Interviewer: How does a nanobody grip a site made mostly of loops, where acidic, basic and nonpolar side chains lie close together? The target is a GNAT superfamily N-acetyltransferase from Deinococcales.

Its sequence is: MTLLRRASPSDAGLIADLIRRAWAGTVAPESGGHRMTAAKILSRMQRGGGGLILEVAGEPAGSLHWSALEDDPQVWEVMGVGVLPAYRGRDLSARLLGAVEEAARAAGVRELRLAVRRDSTTARLVALYERGGYGLAPQLSYSHANPLTEPPVVLHKPLSQQVKL

The starting nanobody is: QVQLQESGGGLVQAGGSLRLSCAASGRTSSLDAMGWFRQAPGKEREFVAAIKLRDGSTNYADSVKGRFTISRDNAKNTVYLQMNSLKPEDTAVYYCAAAYSASVNEDDIYWGQGTQVTVSS

Predicted complex (target, then binder):
Amino acid sequence: MTLLRRASPSDAGLIADLIRRAWAGTVAPESGGHRMTAAKILSRMQRGGGGLILEVAGEPAGSLHWSALEDDPQVWEVMGVGVLPAYRGRDLSARLLGAVEEAARAAGVRELRLAVRRDSTTARLVALYERGGYGLAPQLSYSHANPLTEPPVVLHKPLSQQVKL
Amino acid sequence: QVQLQESGGGLVQAGGSLRLSCAASGRTSSLDAMGWFRQAPGKEREFVAAIKLRDGSTNYADSVKGRFTISRDNAKNTVYLQMNSLKPEDTAVYYCAAAYSASVNEDDIYWGQGTQVTVSS
Repeated sequence: MTLLRRASPSDAGLIADLIRRAWAGTVAPESGGHRMTAAKILSRMQRGGGGLILEVAGEPAGSLHWSALEDDPQVWEVMGVGVLPAYRGRDLSARLLGAVEEAARAAGVRELRLAVRRDSTTARLVALYERGGYGLAPQLSYSHANPLTEPPVVLHKPLSQQVKL
Repeated sequence: QVQLQESGGGLVQAGGSLRLSCAASGRTSSLDAMGWFRQAPGKEREFVAAIKLRDGSTNYADSVKGRFTISRDNAKNTVYLQMNSLKPEDTAVYYCAAAYSASVNEDDIYWGQGTQVTVSS
């Protein structure tokens, strides 16, 4: 049985651990994801943000987190999308992304954004997110980008509001 | 992975010059860029300058353009920041920074310990 739940502040350590474990052996060792900390996750979640944890048979299997954009709180930047290796191949990343989209719509958010690294995996990752309804947004910047390197590839998903009657 | 050690900070009069050095050790052969940030008391850390290690291209914050020059010595795994025409507003802790080619965001930056630069009027 899979369960998606909203993270609380006390889950920041769990999310950091899930990121480190999901990145292990699959993401370039230089990525900051291998060094993720509870403090970084908590700081992001507390900036108008949140987190989601996906559990399989009661065991944490994946997560993501987000922050609201400082100058536009109806825009969320989604980060740390990851599923542990043992649970891959079951479309669980798509379930996480669908759940944050539902949470965003319920919160009146008008846009989701995310960033993809520039390396040999870029095209594959872009295609993955495009299947989820994200589109390339070269005019947008990623608020956590660093100026030492080429800016990441930004994708976004505008959210249409559904009026429930 | 990479370790960074700054040197060359100190006290200097306004209008003077100072050169900072940053030596990289550990895993250095796949570094993509190195650079400098600074943090004045009560302010957020801000970008100063960067250099791409493969082609030498540089980038500077507007506040330092024409006064500061970043350069590299790849044989020594060292970058330098030549700071000329120093102003009291340049007073800050200067941090060396490095990133590998797979970097996406600020979490991917490796930081030095920092070196103090104080510019007296």

Designer: It has to match both shape and charge. Every structure and change in binding here comes from prediction, with nothing measured. Numbering runs sequentially along each chain, without an antibody scheme.

Interviewer: What does N105D do in the binder's CDR3?

Designer: It ranks better and becomes the working design, our basis for comparison. The asparagine rests against target Y142 and H144, whereas aspartate forms a salt bridge with target R44 and a hydrogen bond to Y142. Adding a complementary charge at nearly the same size probably explains the gain.

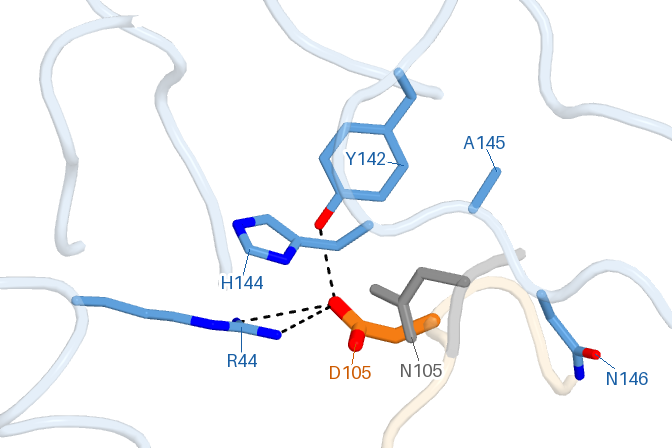
N105D is shown near target R44, Y142 and H144, with the old side chain gray, the new one orange and target residues blue. The close-ups each come from a single predicted structure, whose polar contacts are dashed; the discussion ignores those that don't recur across predictions.

Interviewer: And S30R in CDR1 with S101Y in CDR3?

Designer: The pair is predicted to bind better, so both carry forward. Neither serine has a steady partner. The new arginine makes a salt bridge with target E30, while the tyrosine finds no lasting contact. Charge pairing is a plausible cause, but the substitutions aren't separated.

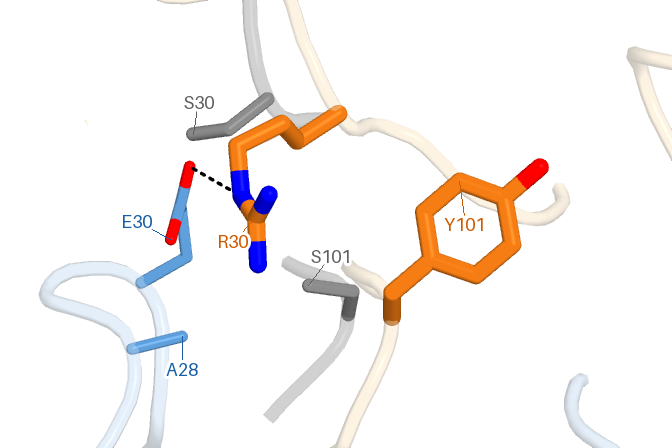
S30R and S101Y are shown with target A28 and E30.

Interviewer: What about V104N in CDR3?

Designer: It is expected to enhance affinity and joins the working design. Valine lies against target R117, Y142 and P152. Asparagine keeps P152 and the backbone bond to target N146, and adds hydrogen bonds to the target backbone at R118 and E150. Its amide seems to satisfy polar groups that valine cannot.

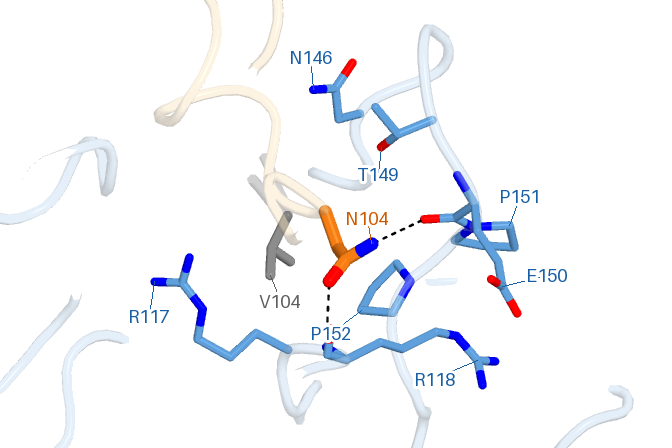
V104N is shown among target R117, R118, E150 and P152.

Interviewer: How do R27Q in CDR1 and Y100L in CDR3 fare?

Designer: They rank far worse and are dropped. Leucine still touches target E30, as tyrosine does, but glutamine gives up the arginine's packing and salt bridge there. That loss may matter, though either substitution could contribute.

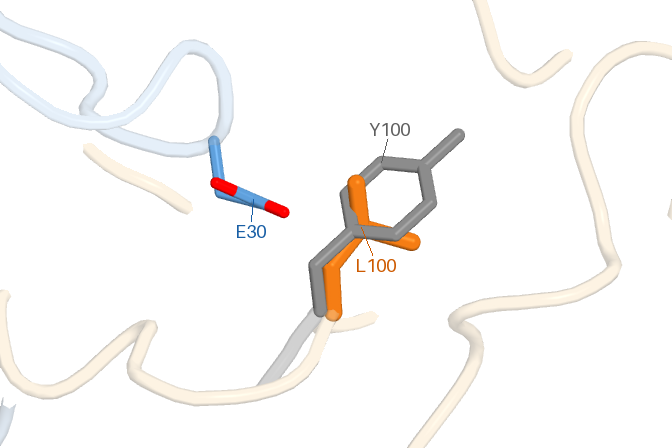
Y100L is shown beside target E30.

Interviewer: What happens with A33H in CDR1?

Designer: It is inferior by the score, so alanine stays. Histidine retains contact with target L148, bonds to its backbone and reaches T149, but binder A99 loses its hold on L148. The larger ring may disturb neighboring packing in this setting.

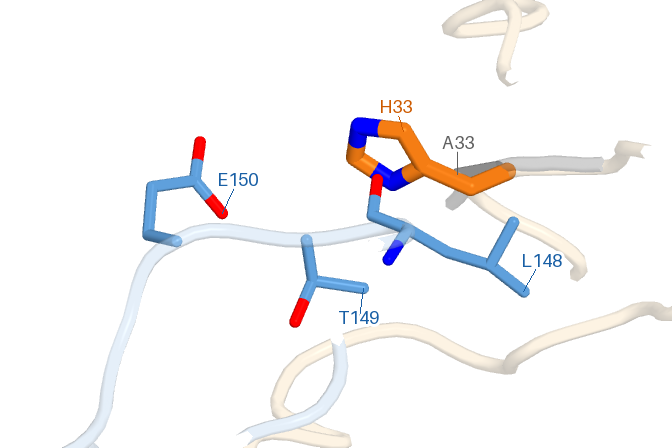
A33H is shown with target L148, T149 and E150.

Interviewer: Suppose R30L in CDR1 comes with D105W, E106D and D107S in CDR3?

Designer: That variant ranks far worse and is set aside. It has no reliable placement, so only the old contacts are informative. Binder R30 pairs with target E30, binder E106 bonds to target H144, and binder D107 pairs with target K40 and R44, while D105 only grazes the target at this stage. Removing several charges plausibly undermines the fit.

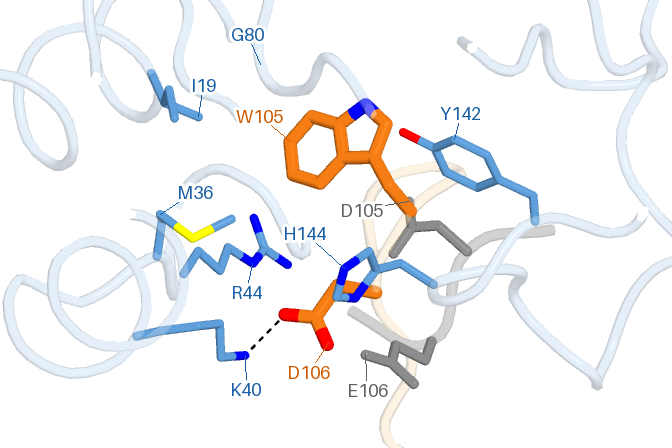
D105W and E106D are shown with target K40, R44, Y142 and H144.

Interviewer: And N104Y in CDR3?

Designer: It ranks about the same, and asparagine remains. Tyrosine exchanges the hydrogen bonds to target R118 and E150 for packing against A115, R117 and Y142, keeping P152 and the backbone pairing with N146. Aromatic packing apparently compensates for the lost polar bonds.

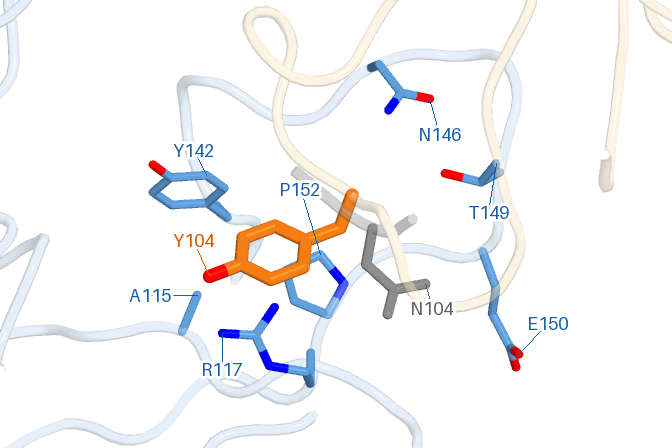
N104Y is shown among target A115, R117, Y142 and P152.

Interviewer: What does D107G do in the same loop?

Designer: It is predicted to destabilize the complex, so aspartate stays. Glycine preserves the backbone hydrogen bond to target R35 but loses the salt bridges to K40 and R44. Those basic helix residues appear to favor a carboxylate here, and glycine may also loosen the loop.

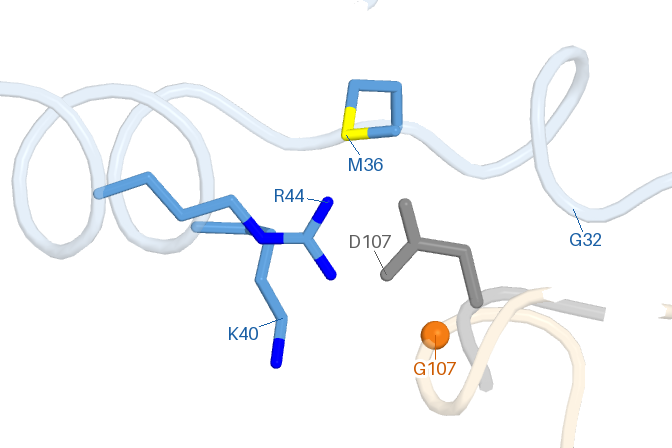
D107G is shown with target G32, K40 and R44.

Interviewer: How about I109F, further along CDR3?

Designer: It is predicted to bind far worse and isn't kept. Isoleucine fits against target N146 and L148, while the phenylalanine variant cannot be placed with confidence. I infer that this space suits a branched aliphatic chain better than a broad, rigid ring.

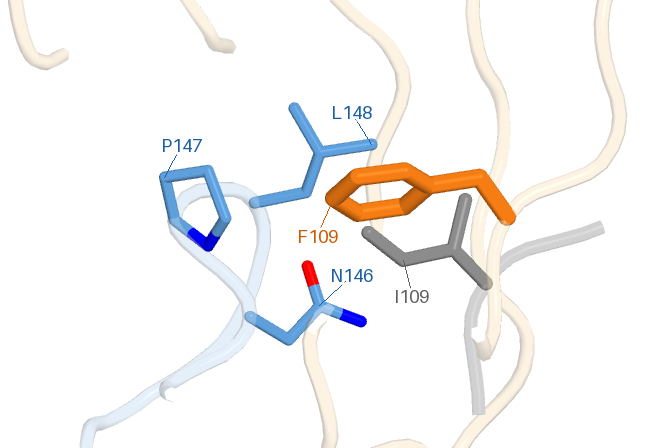
I109F is shown beside target N146, P147 and L148.

Interviewer: What about R30S and A33H in CDR1, with Y100R and N104Y in CDR3?

Designer: Together they are superior by the score, and all four enter the working design. Binder positions 30 and 100 let go of target E30, with R100 just brushing target G32. Binder H33 touches target L148 and T149 and now hydrogen-bonds to E150. Binder Y104 again trades polar bonds for packing on target A115, R117 and Y142. Elsewhere, binder Y101 and A102 reach target D119, and binder A97 replaces A99 against target L148.

Alone, A33H ranks worse and N104Y is neutral, so their effects may depend on their neighbors. No single substitution can take the credit.

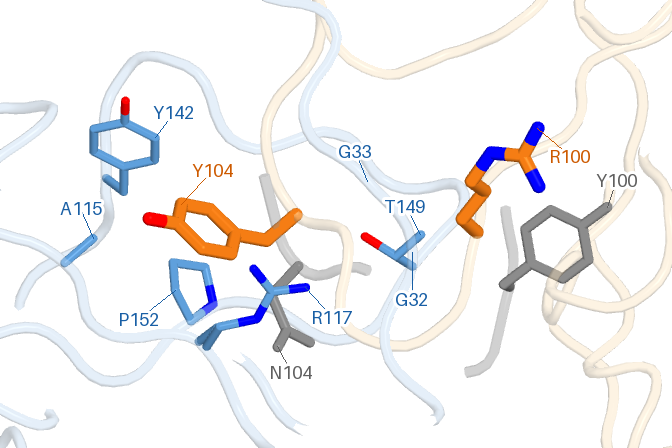
N104Y and Y100R are shown with target G32, A115, R117, Y142 and P152.

Interviewer: And K52H in CDR2?

Designer: That is expected to reduce affinity, so lysine is retained. In the working design it forms a salt bridge with target E150, whereas histidine has no steady partner. Being shorter and mostly uncharged, histidine is probably a poor match for that carboxylate.

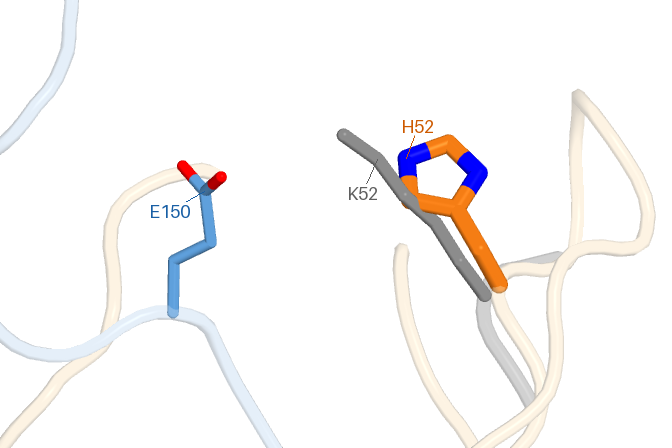
K52H is shown with target E150.

Interviewer: What comes of G35Y in CDR1, K52Y in CDR2, and S103H and I109Y in CDR3?

Designer: The combination ranks far worse and is discarded, with no dependable model of its complex. Beforehand, binder G35 and I109 border target L148, binder K52 pairs with target E150, and binder S103 has a backbone bond to target T149. Four rings could crowd this target loop, besides costing the salt bridge.

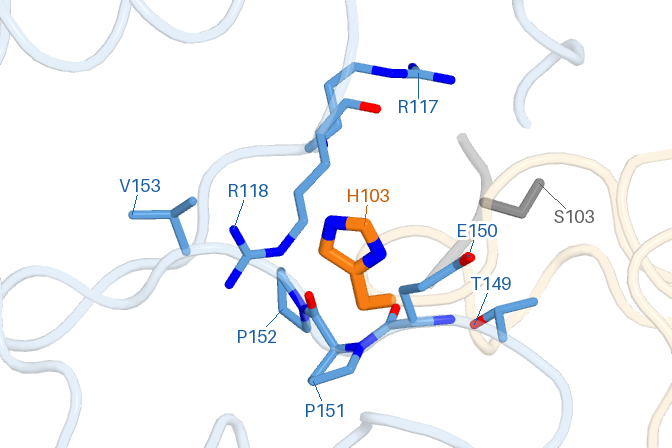
S103H is shown near target R118, T149 and E150, with the variant laid onto the earlier design's pose.

Interviewer: How does E106V in CDR3 compare?

Designer: Predicted binding is essentially unchanged, and glutamate stays. Valine loses the side-chain hydrogen bond to target H144 but keeps the packing and the backbone-to-backbone bond. That suggests the carboxylate is dispensable here.

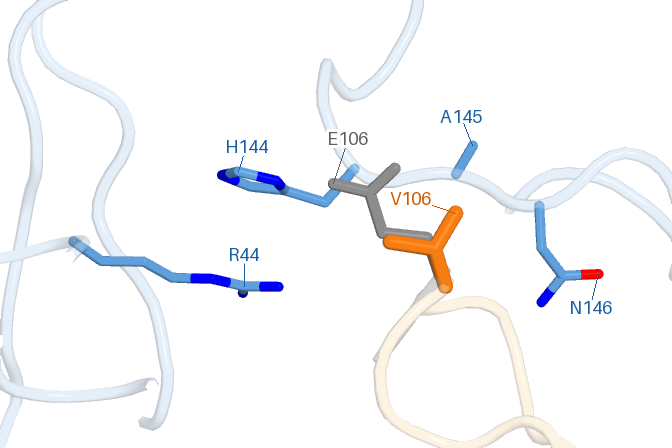
E106V is shown with target R44, H144 and N146.

Interviewer: And K52R in CDR2 with Y101D, A102D and Y104L in CDR3?

Designer: They are far inferior by the score, and none is kept. The variant's position on the target is uncertain. Binder Y101 and A102 had rested against target D119, so two aspartates there might be repelled. Leucine could also lose some of the tyrosine's packing, and arginine could alter the pairing with target E150.

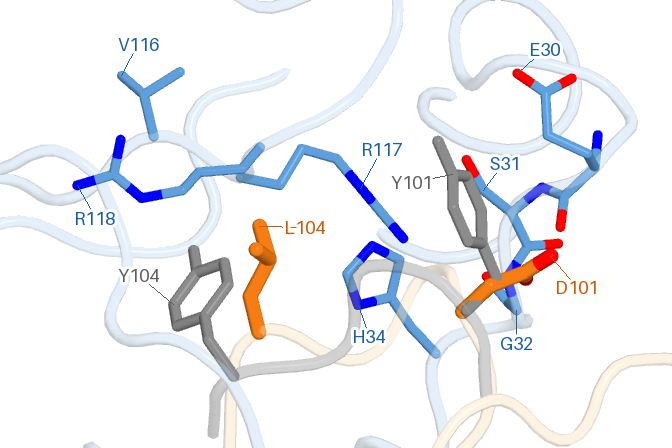
Y104L and Y101D are shown near target E30, S31, R117 and R118, with the variant laid onto the earlier design's pose.

Interviewer: What about Y101F, Y104F, E106R and I109V, all in CDR3?

Designer: This set ranks worse, leaving the working design as it is. Both phenylalanines preserve the tyrosines' packing, and arginine keeps the bonds to target H144. Valine, however, only skims target R35, N146 and L148, and binder A97 also loses L148. Looser packing there is a possible cause, although nothing isolates it.

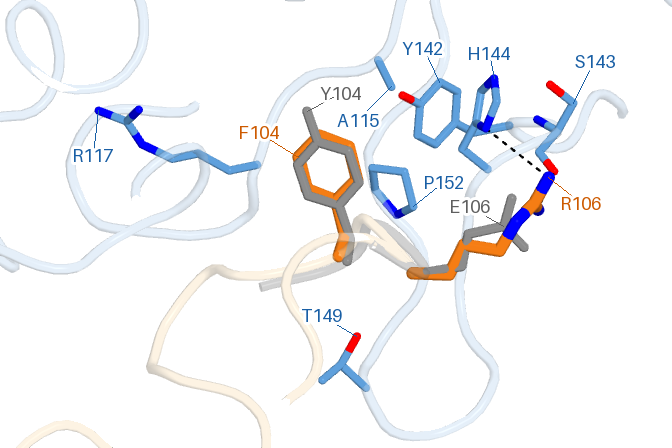
Y104F and E106R are shown with target R117, Y142, S143 and H144.

Interviewer: Suppose K52Y in CDR2 accompanies A97I, D105E and Y110N in CDR3?

Designer: The variant is predicted to bind far worse and is dropped. No trustworthy arrangement emerges, so the cause is unresolved. The original residues all have target partners: K52 has E150, A97 has L148, D105 has R44 and Y142, and Y110 has R35. Changing their size or charge may disrupt several contacts at once.

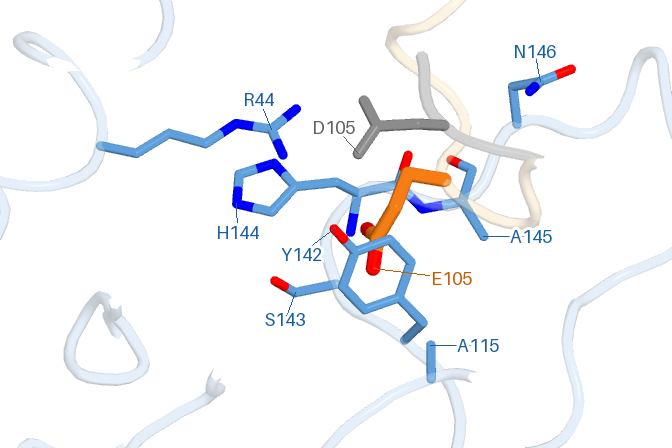
D105E is shown near target R44, Y142 and H144, with the variant laid onto the earlier design's pose.

Interviewer: And A102P, S103A, Y104G and E106R in CDR3?

Designer: They rank far worse and aren't adopted. Glycine loses the tyrosine's packing, proline meets target S31 instead of R117 and D119, and alanine touches target T149 without the former backbone bond. Arginine keeps the backbone pairing with target H144, but the binder shifts and its K52 parts from target E150. New salt bridges to target K40 apparently cannot make up for the rearrangement.

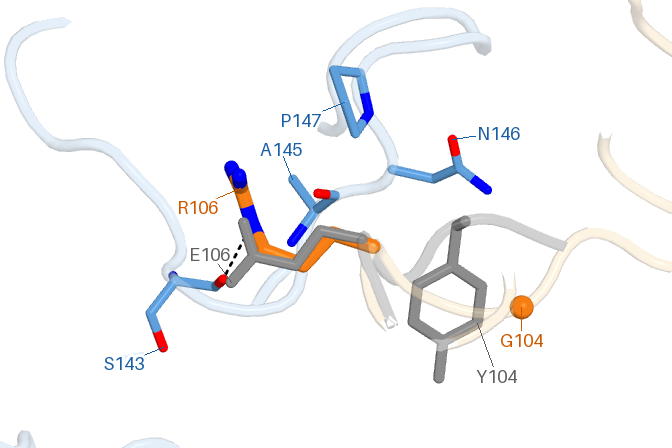
Y104G and E106R are shown with target S143, A145, N146 and P147, with the old binder laid onto the new pose.

Interviewer: Which design is best overall?

Designer: The one carrying A33H, Y100R, S101Y, V104Y and N105D, with position 30 back to serine. It ranks far better than the start, and its interface is confidently predicted.

Its sequence is: QVQLQESGGGLVQAGGSLRLSCAASGRTSSLDHMGWFRQAPGKEREFVAAIKLRDGSTNYADSVKGRFTISRDNAKNTVYLQMNSLKPEDTAVYYCAAARYASYDEDDIYWGQGTQVTVSS

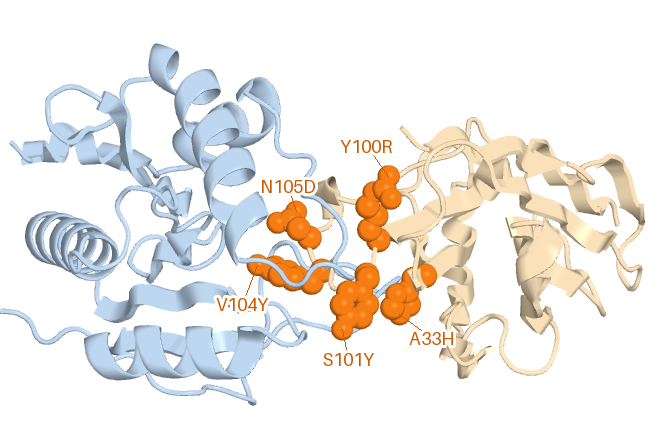
The whole final complex is shown with the target pale blue, the binder pale orange and side chains that differ from the start as orange spheres.

Interviewer: So what does this target want from a binder?

Designer: The predictions favor charges matched locally: aspartates at binder 105 and 107 facing the target's K40 and R44 patch, and lysine at 52 facing target E150. They favor close packing around target P147 and L148, supplied by framework F37 and F47 along with A50, A97 and I109. Histidine at binder 33 is favored only in combination with other substitutions.

Binder 104 and 106 pair their backbones with target N146 and H144. Position 104 suits either a hydrogen-bonding asparagine or a well-packed tyrosine, while 106 accepts glutamate or valine.

Single substitutions argue against phenylalanine at 109, glycine at 107 and histidine at 52. With less certainty, the combined variants argue against placing acids beside target D119, stripping the side chain from binder 104, or crowding the loop around target L148.